The target was the S-adenosylmethionine decarboxylase proenzyme from Myxococcota.

Target sequence: MVGTRGRHLVVEYHGCKSTHLDDQAFIRELLCEAAEAAGATVLAVHVHGFEPQGVAGVAVLAESHLSIHTWPEVGYVAADLYTCGDCVPQRAHDVLVAALQAQRCEVMELARGVPGGERSLGLVRLHTENLEPPRVFSRPVAVSEVASADQPEAADARADEAASSASRSRS

Starting minibinder sequence: MKEITLEELPEEARSLIKLFIEFNGASETPEIKYFKEEEDGGKRAVFTFENNGKTLYVELELDADGKANSVSAISEEEYEELQ

This is the structural model for those sequences.
Amino acid sequence: MVGTRGRHLVVEYHGCKSTHLDDQAFIRELLCEAAEAAGATVLAVHVHGFEPQGVAGVAVLAESHLSIHTWPEVGYVAADLYTCGDCVPQRAHDVLVAALQAQRCEVMELARGVPGGERSLGLVRLHTENLEPPRVFSRPVAVSEVASADQPEAADARADEAASSASRSRS
Amino acid sequence: MKEITLEELPEEARSLIKLFIEFNGASETPEIKYFKEEEDGGKRAVFTFENNGKTLYVELELDADGKANSVSAISEEEYEELQ
């Protein structure tokens, strides 16, 4: 018998502060990073941009798939993170939380392909994560954080903004 | 230990538990096995449901405002560790 057991997270990301929710290259790279964090192998990635905005993306994995849809106008992202084998889809979720700058998440965890019973599908957990941490008043500067660049180059001119928006069209 | 019924839960928490029960094929006549109020005003309960001759243990966590933070299937061993 082939192993069919997997873990599937269905996630609602709310209050996403990232300015890149309409950026197809960003979403493509994010899917790859999330898959790598979960320990999965990416076979293909497909992304699609919508009018007036929004991105759908799917990563086909050796171990199943990741998918994402974004609504930049409201800061909402829907994702499903499905892996089998020894993958850890929670780590993909953690990558998405950070990159999307989500403020609140709703997570449903499913067991998929469970052998030996009348049901191969199980609901494992439903929970909410509030990710707006309180202001950290007493935390000292972490030693590892001092290794970051002291003087990032100023990204003062957003001169690239006009050209890309004018070329966008519906397919 | 206080006894609590499904109907005494806030609507959102009750809806989540009913969804969890039906999705897993359990009955809607839960029995309370554990109930605790936390120091911060939150609440923790474990409900049991019969499912084809097996007992399903479901843990509910509420915050101080009565909002459900988590509903999870737990093992009998995990439940016994709450005792």

All structures and outcomes described here were computed, and no binding was measured.

## Candidate 1

With Phe20Ile and Ser70Glu, the binder was predicted to bind more loosely than the starting design, the initial incumbent. The mutations removed an aromatic ring from the binder's first helix and put a negative charge on its fourth strand. Neither design could be placed reliably on the target, so contacts offered no explanation.

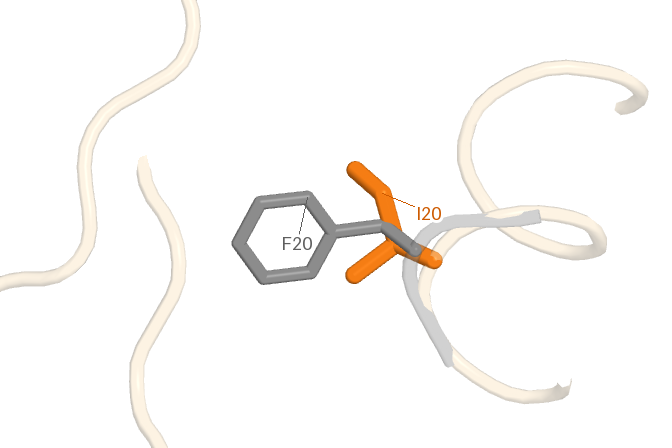
Phe20Ile, with no target residue near enough to draw; close-ups show old side chains in gray, new ones in orange and target residues in blue. In every panel, a dashed line is a polar contact in that particular model; some don't hold up in repeat predictions, and the text doesn't count them.

## Candidate 2

The variant carrying Leu16Met, Phe20Ile and Ala68Leu was expected to bind less tightly than the incumbent. It exchanged two hydrophobic side chains in the first helix and enlarged one in the fourth strand. Its position on the target was again uncertain, and the loss could not be traced to any one mutation.

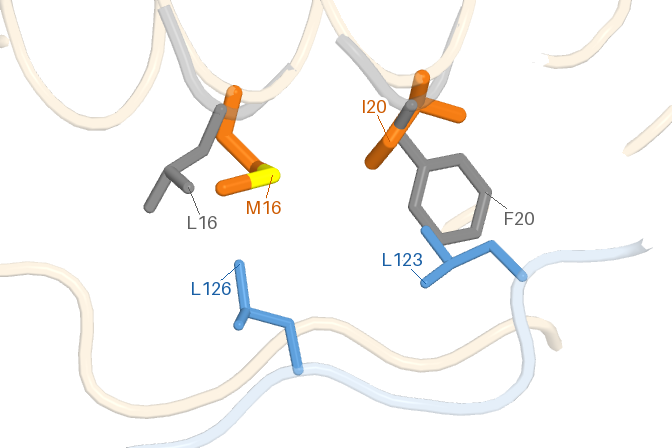
Leu16Met and Phe20Ile, shown with target Leu123 and Leu126.

## Candidate 3

Leu19His and Phe20Tyr rendered the binder less potent than the incumbent in the prediction. Both added polar groups to the first helix, which could be costly on a surface that must be buried, but there was no dependable pose to support that reading. The starting design remained the incumbent.

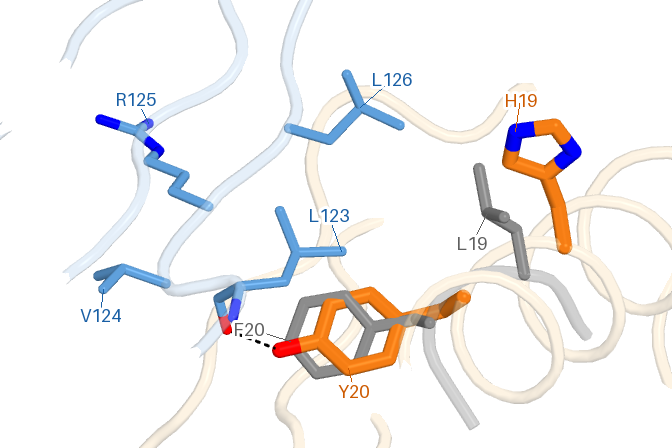
Leu19His and Phe20Tyr, shown with target Leu123, Val124, Arg125 and Leu126.

## Candidate 4

Asn69Leu and Ser72Gly, both in the fourth strand, were expected to improve binding. A well-defined complex appeared for the first time. The backbone of binder Leu69 hydrogen-bonded to target Thr128, pairing the strand with a target strand, while Gly72 only grazed target Val124 and Arg125. Leucine suits a β-strand better than asparagine and may have steadied the pairing, although the mutations were not tested separately. Both were carried forward.

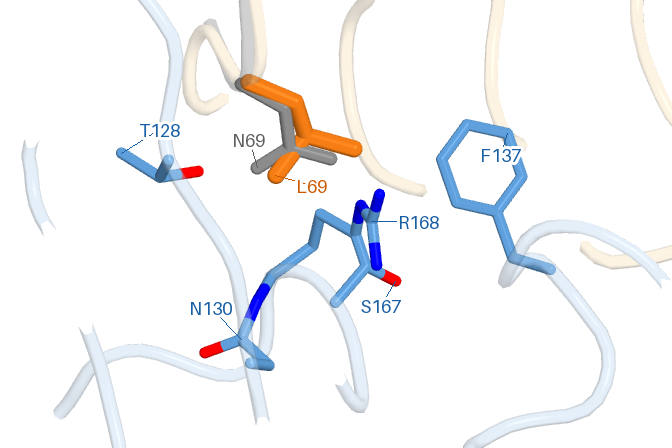
Asn69Leu, shown with target residues including Thr128 and Asn130.

## Candidate 5

Predicted binding with Leu19Phe, Asp63Ala and Ala73Leu improved greatly. Leu73 kept the backbone pairing that alanine had made with target Val124, and it added packing against that residue and a backbone hydrogen bond to target Arg125. Phe19 brushed target Leu123, whereas Leu19 had made no lasting contact. Loop position 63 stayed clear of the target.

Added hydrophobic contact plausibly outweighed two losses, the backbone hydrogen bond from binder Phe23 to target Arg119 and the salt bridge from binder Glu59 to target Arg125. All three mutations entered the incumbent.

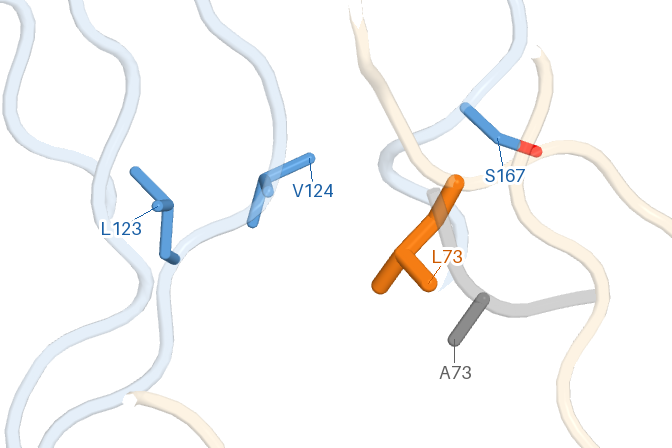
Ala73Leu, shown with target Leu123, Val124 and Ser167.

## Candidate 6

The computed effect of Asn52Asp, Glu61Leu and Ser70Thr on binding was positive. Ser70 had hydrogen-bonded to target Arg125 and rested against His127. Thr70 reversed these roles, its β-branched side chain retaining a hydroxyl while adding a methyl group. Position 61, in the third strand, made no persistent contact. Loop residue 52, formerly grazing target Gly117, now held a negative charge near target Glu118, presumably a liability.

The helix contacts also changed. Binder Leu16 and Phe19 settled against target Leu126, and Phe19 also against Met108, while binder Phe23 lost its packing on Leu110 and Leu121, and binder Asn24 its packing on Leu123. The set was carried forward, with no single mutation identifiable as the cause.

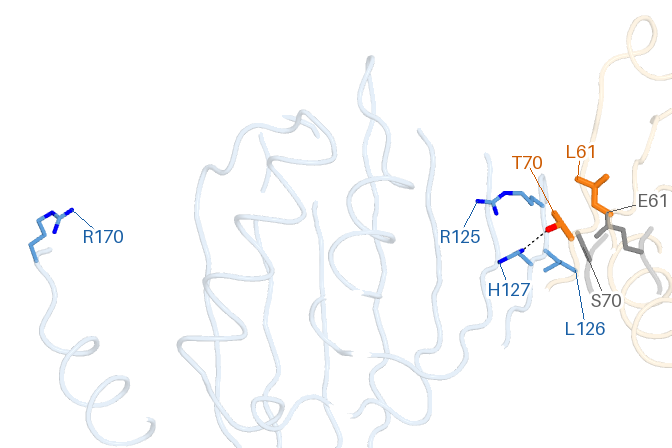
Ser70Thr and Glu61Leu, shown with target residues including Arg125, Leu126 and His127.

## Candidate 7

With Asn24Asp and Gly72Glu, the binder was predicted to bind more tightly. Asn24, in the first helix, had merely skimmed target Leu123, but Asp24 formed a salt bridge with Arg119 in a target loop. Glu72 lay against target Arg125, which glycine had scarcely reached, though without a salt bridge. Acidic side chains seemed to suit this arginine-bearing surface.

Binder Phe23 also regained target Leu110 and Asp52 no longer sat near target Glu118, while binder Val71 lost its packing on target Leu126. This candidate became the incumbent.

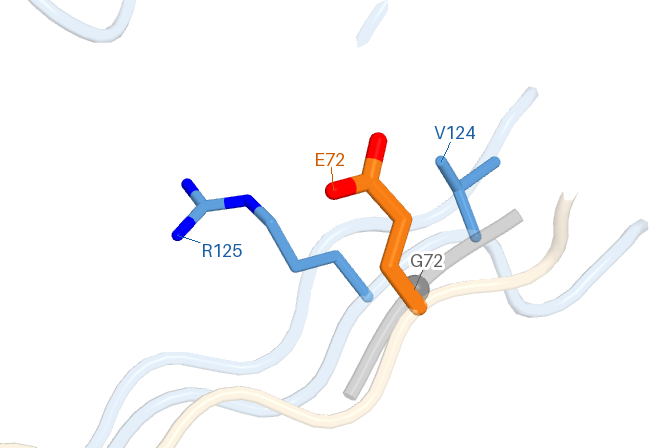
Gly72Glu, shown with target Val124 and Arg125.

## Candidate 8

The variant carrying Asp24Asn, Glu38Tyr and Glu81Ala was expected to bind less tightly than the incumbent. Neutral Asn24 gave up the salt bridge with target Arg119 and only grazed Leu123. Tyr38, in the first strand, made a marginal new contact with target Ala162, and position 81, in the second helix, stayed out of the interface. The binder shifted, bringing its Phe19 onto target Leu123 and its Asp52 back near target Glu118. The lost charge pair was the likeliest cause, and the incumbent was kept.

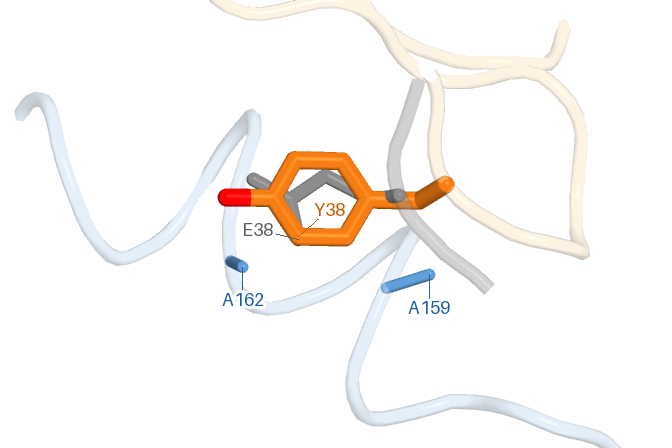
Glu38Tyr, shown with target Ala159 and Ala162.

## Candidate 9

Glu12Val and Ala68Val rendered the binder far less potent in the prediction, and no reliable pose remained. In the incumbent, Glu12 of the first helix had hydrogen-bonded to target Thr128, and Ala68 had packed against target Glu129. A valine side chain cannot make that hydrogen bond, and its branching may have crowded the space that alanine occupied. Neither mutation was kept.

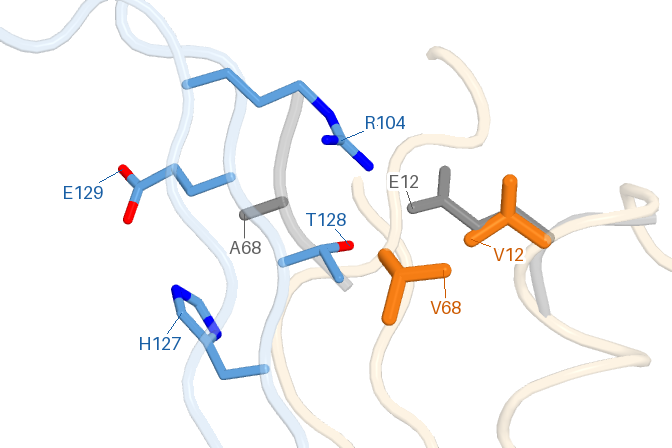
Glu12Val and Ala68Val, shown with target Arg104, His127, Thr128 and Glu129.

## Candidate 10

Leu69Glu and Glu72Ala were expected to weaken binding severely. The complex became poorly defined. Leu69 had made backbone hydrogen bonds to target His127 and Thr128, and Glu72 had packed on target Arg125. Glutamate has the same backbone groups as leucine, so any harm at position 69 probably came indirectly, through its charge or weaker preference for strands. Both mutations were discarded.

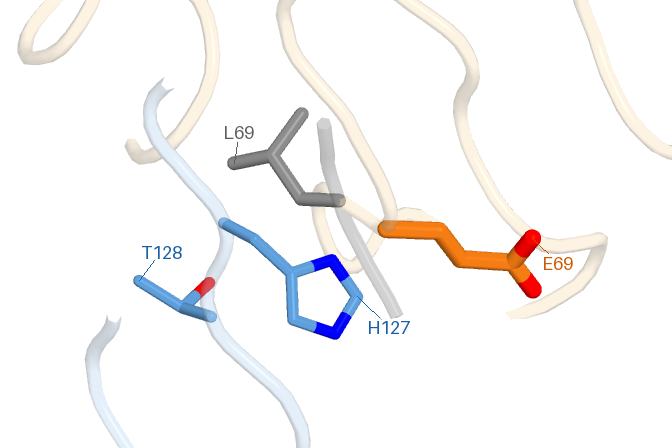
Leu69Glu, shown with target His127 and Thr128.

## Candidate 11

Predicted binding with Lys67Asn and Thr70Gln worsened. Loop residue Asn67 preserved lysine's backbone pairing and packing with target Asn130. Gln70, like threonine, packed on target Arg125 and hydrogen-bonded to His127. The one contact lost was between binder Phe23 and target Leu110, so the mutated residues' own contacts did not explain the result. The incumbent stood.

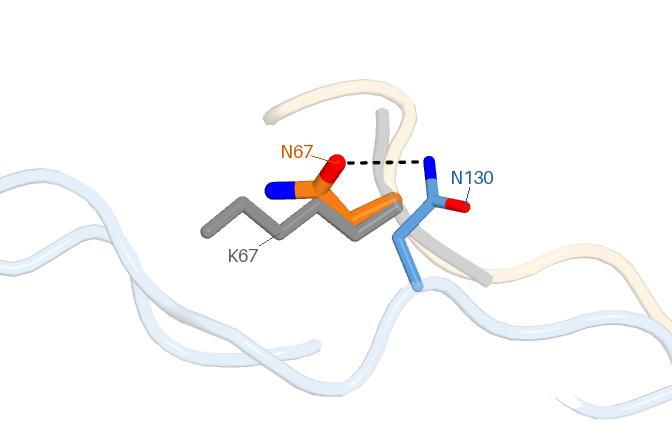
Lys67Asn, shown with target Asn130.

## Candidate 12

The computed effect of Glu12Lys, Ala68Val and Val71Ala on binding was strongly negative. The binder could no longer be placed with confidence. Lys12 reversed the charge of the side chain that had bonded to target Thr128, and Val68 again added bulk beside target Glu129. Val71 had paired through its backbone with target Leu126, and alanine may have supported that strand geometry less well. None of the three was retained.

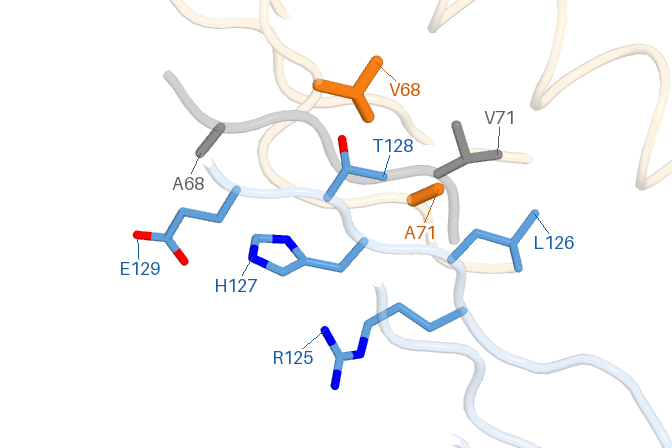
Ala68Val and Val71Ala, shown with the target segment from Arg125 to Glu129.

## Candidate 13

With Phe23Ile, Leu69Val and Glu72Ala, the binder was predicted to bind more loosely. Phe23 had spanned target Leu110 and Leu123, whereas the smaller isoleucine reached only Leu123, a plausible source of the loss. Val69 preserved the backbone bonds to target His127 and Thr128, Ala72 still packed on target Arg125, and binder Leu16 gained contact with Thr128. Because the pose survived Glu72Ala here, Leu69Glu became the likelier cause of its loss in candidate 10. The incumbent was unchanged.

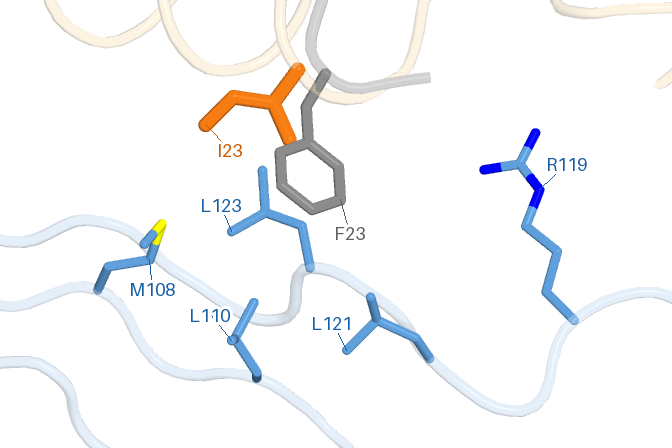
Phe23Ile, shown with target Met108, Leu110, Arg119, Leu121 and Leu123.

## Candidate 14

The variant carrying Leu69Asn, Thr70Leu and Val71Tyr was expected to bind far less tightly than the incumbent. No trustworthy pose emerged after these changes to the middle of the pairing strand. Asn69 restored the residue of the early, poorly placed designs, Leu70 lacked a side-chain group to hydrogen-bond with target His127, and Tyr71 may have been too bulky opposite target Leu126. The set was dropped.

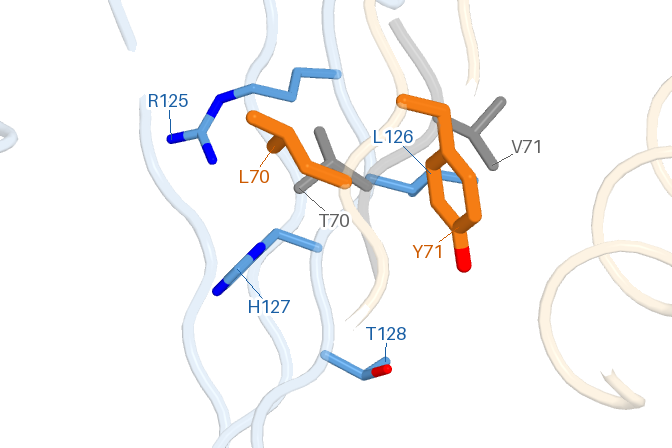
Thr70Leu and Val71Tyr, shown with target Arg125, Leu126, His127 and Thr128.

## Candidate 15

Glu12Asp, Phe19Leu and Asp24Asn rendered the binder much less potent in the prediction. The shorter Asp12 lost the hydrogen bond to target Thr128. Leu19 only brushed target Leu126, where phenylalanine had packed on both Leu126 and Met108. Asn24 traded the salt bridge with target Arg119 for glancing contacts with Gly122 and Leu123.

The binder shifted. Its Phe20 gained packing on target Arg125, and its Phe23 packed on Leu121 and made a backbone hydrogen bond to Arg119. Its Lys67 lost the backbone pairing with target Asn130, however, and its Ala68 left Glu129. Weakening three helix contacts had apparently loosened one end of the strand as well, and the incumbent was kept.

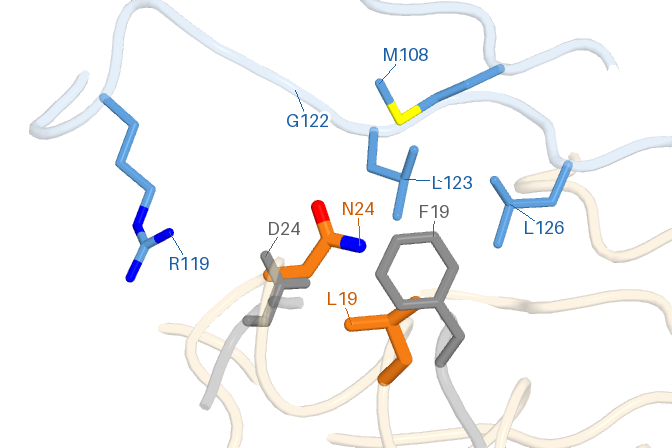
Phe19Leu and Asp24Asn, shown with target Met108, Arg119, Gly122, Leu123 and Leu126.

## The resulting design

Candidate 7 was the best overall, with a confidently modelled interface and far stronger predicted binding than the starting design. It carried Leu19Phe, Asn24Asp, Asn52Asp, Glu61Leu, Asp63Ala, Asn69Leu, Ser70Thr, Ser72Glu and Ala73Leu.

Final sequence: MKEITLEELPEEARSLIKFFIEFDGASETPEIKYFKEEEDGGKRAVFTFENDGKTLYVELLLAADGKALTVELISEEEYEELQ

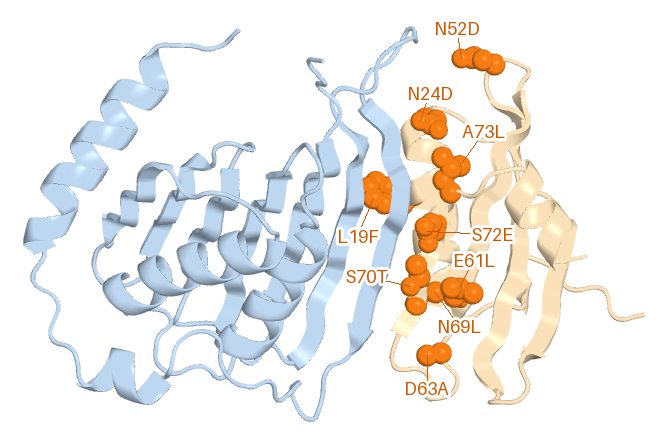
The final complex, with the target in pale blue, the binder in pale orange and side chains that differ from the start as orange spheres.

The predictions favored a binder strand paired with the target's, with binder residues 67, 69, 71 and 73 making backbone hydrogen bonds to target Asn130, Thr128, Leu126 and Val124, respectively. The pose was compatible with leucine or valine at 69, and the best design had alanine at 68, valine at 71 and leucine at 73. Threonine at 70 and glutamate at 72 both packed on target Arg125, and the threonine also hydrogen-bonded to His127.

On the helix, the predictions favored phenylalanines at 19, 20 and 23 to cover the hydrophobic patch of target Met108, Leu110, Leu123, Val124 and Leu126. Acidic residues flanked them, with Glu12 long enough to reach target Thr128 and Asp24 charged to pair with Arg119.

The changes to avoid were smaller side chains at 19 or 23, loss of the charge at 24, replacement of Glu12 or Val71, valine at 68, and asparagine or glutamate at 69. Every candidate combined mutations, so these preferences remained inferences from predicted binding.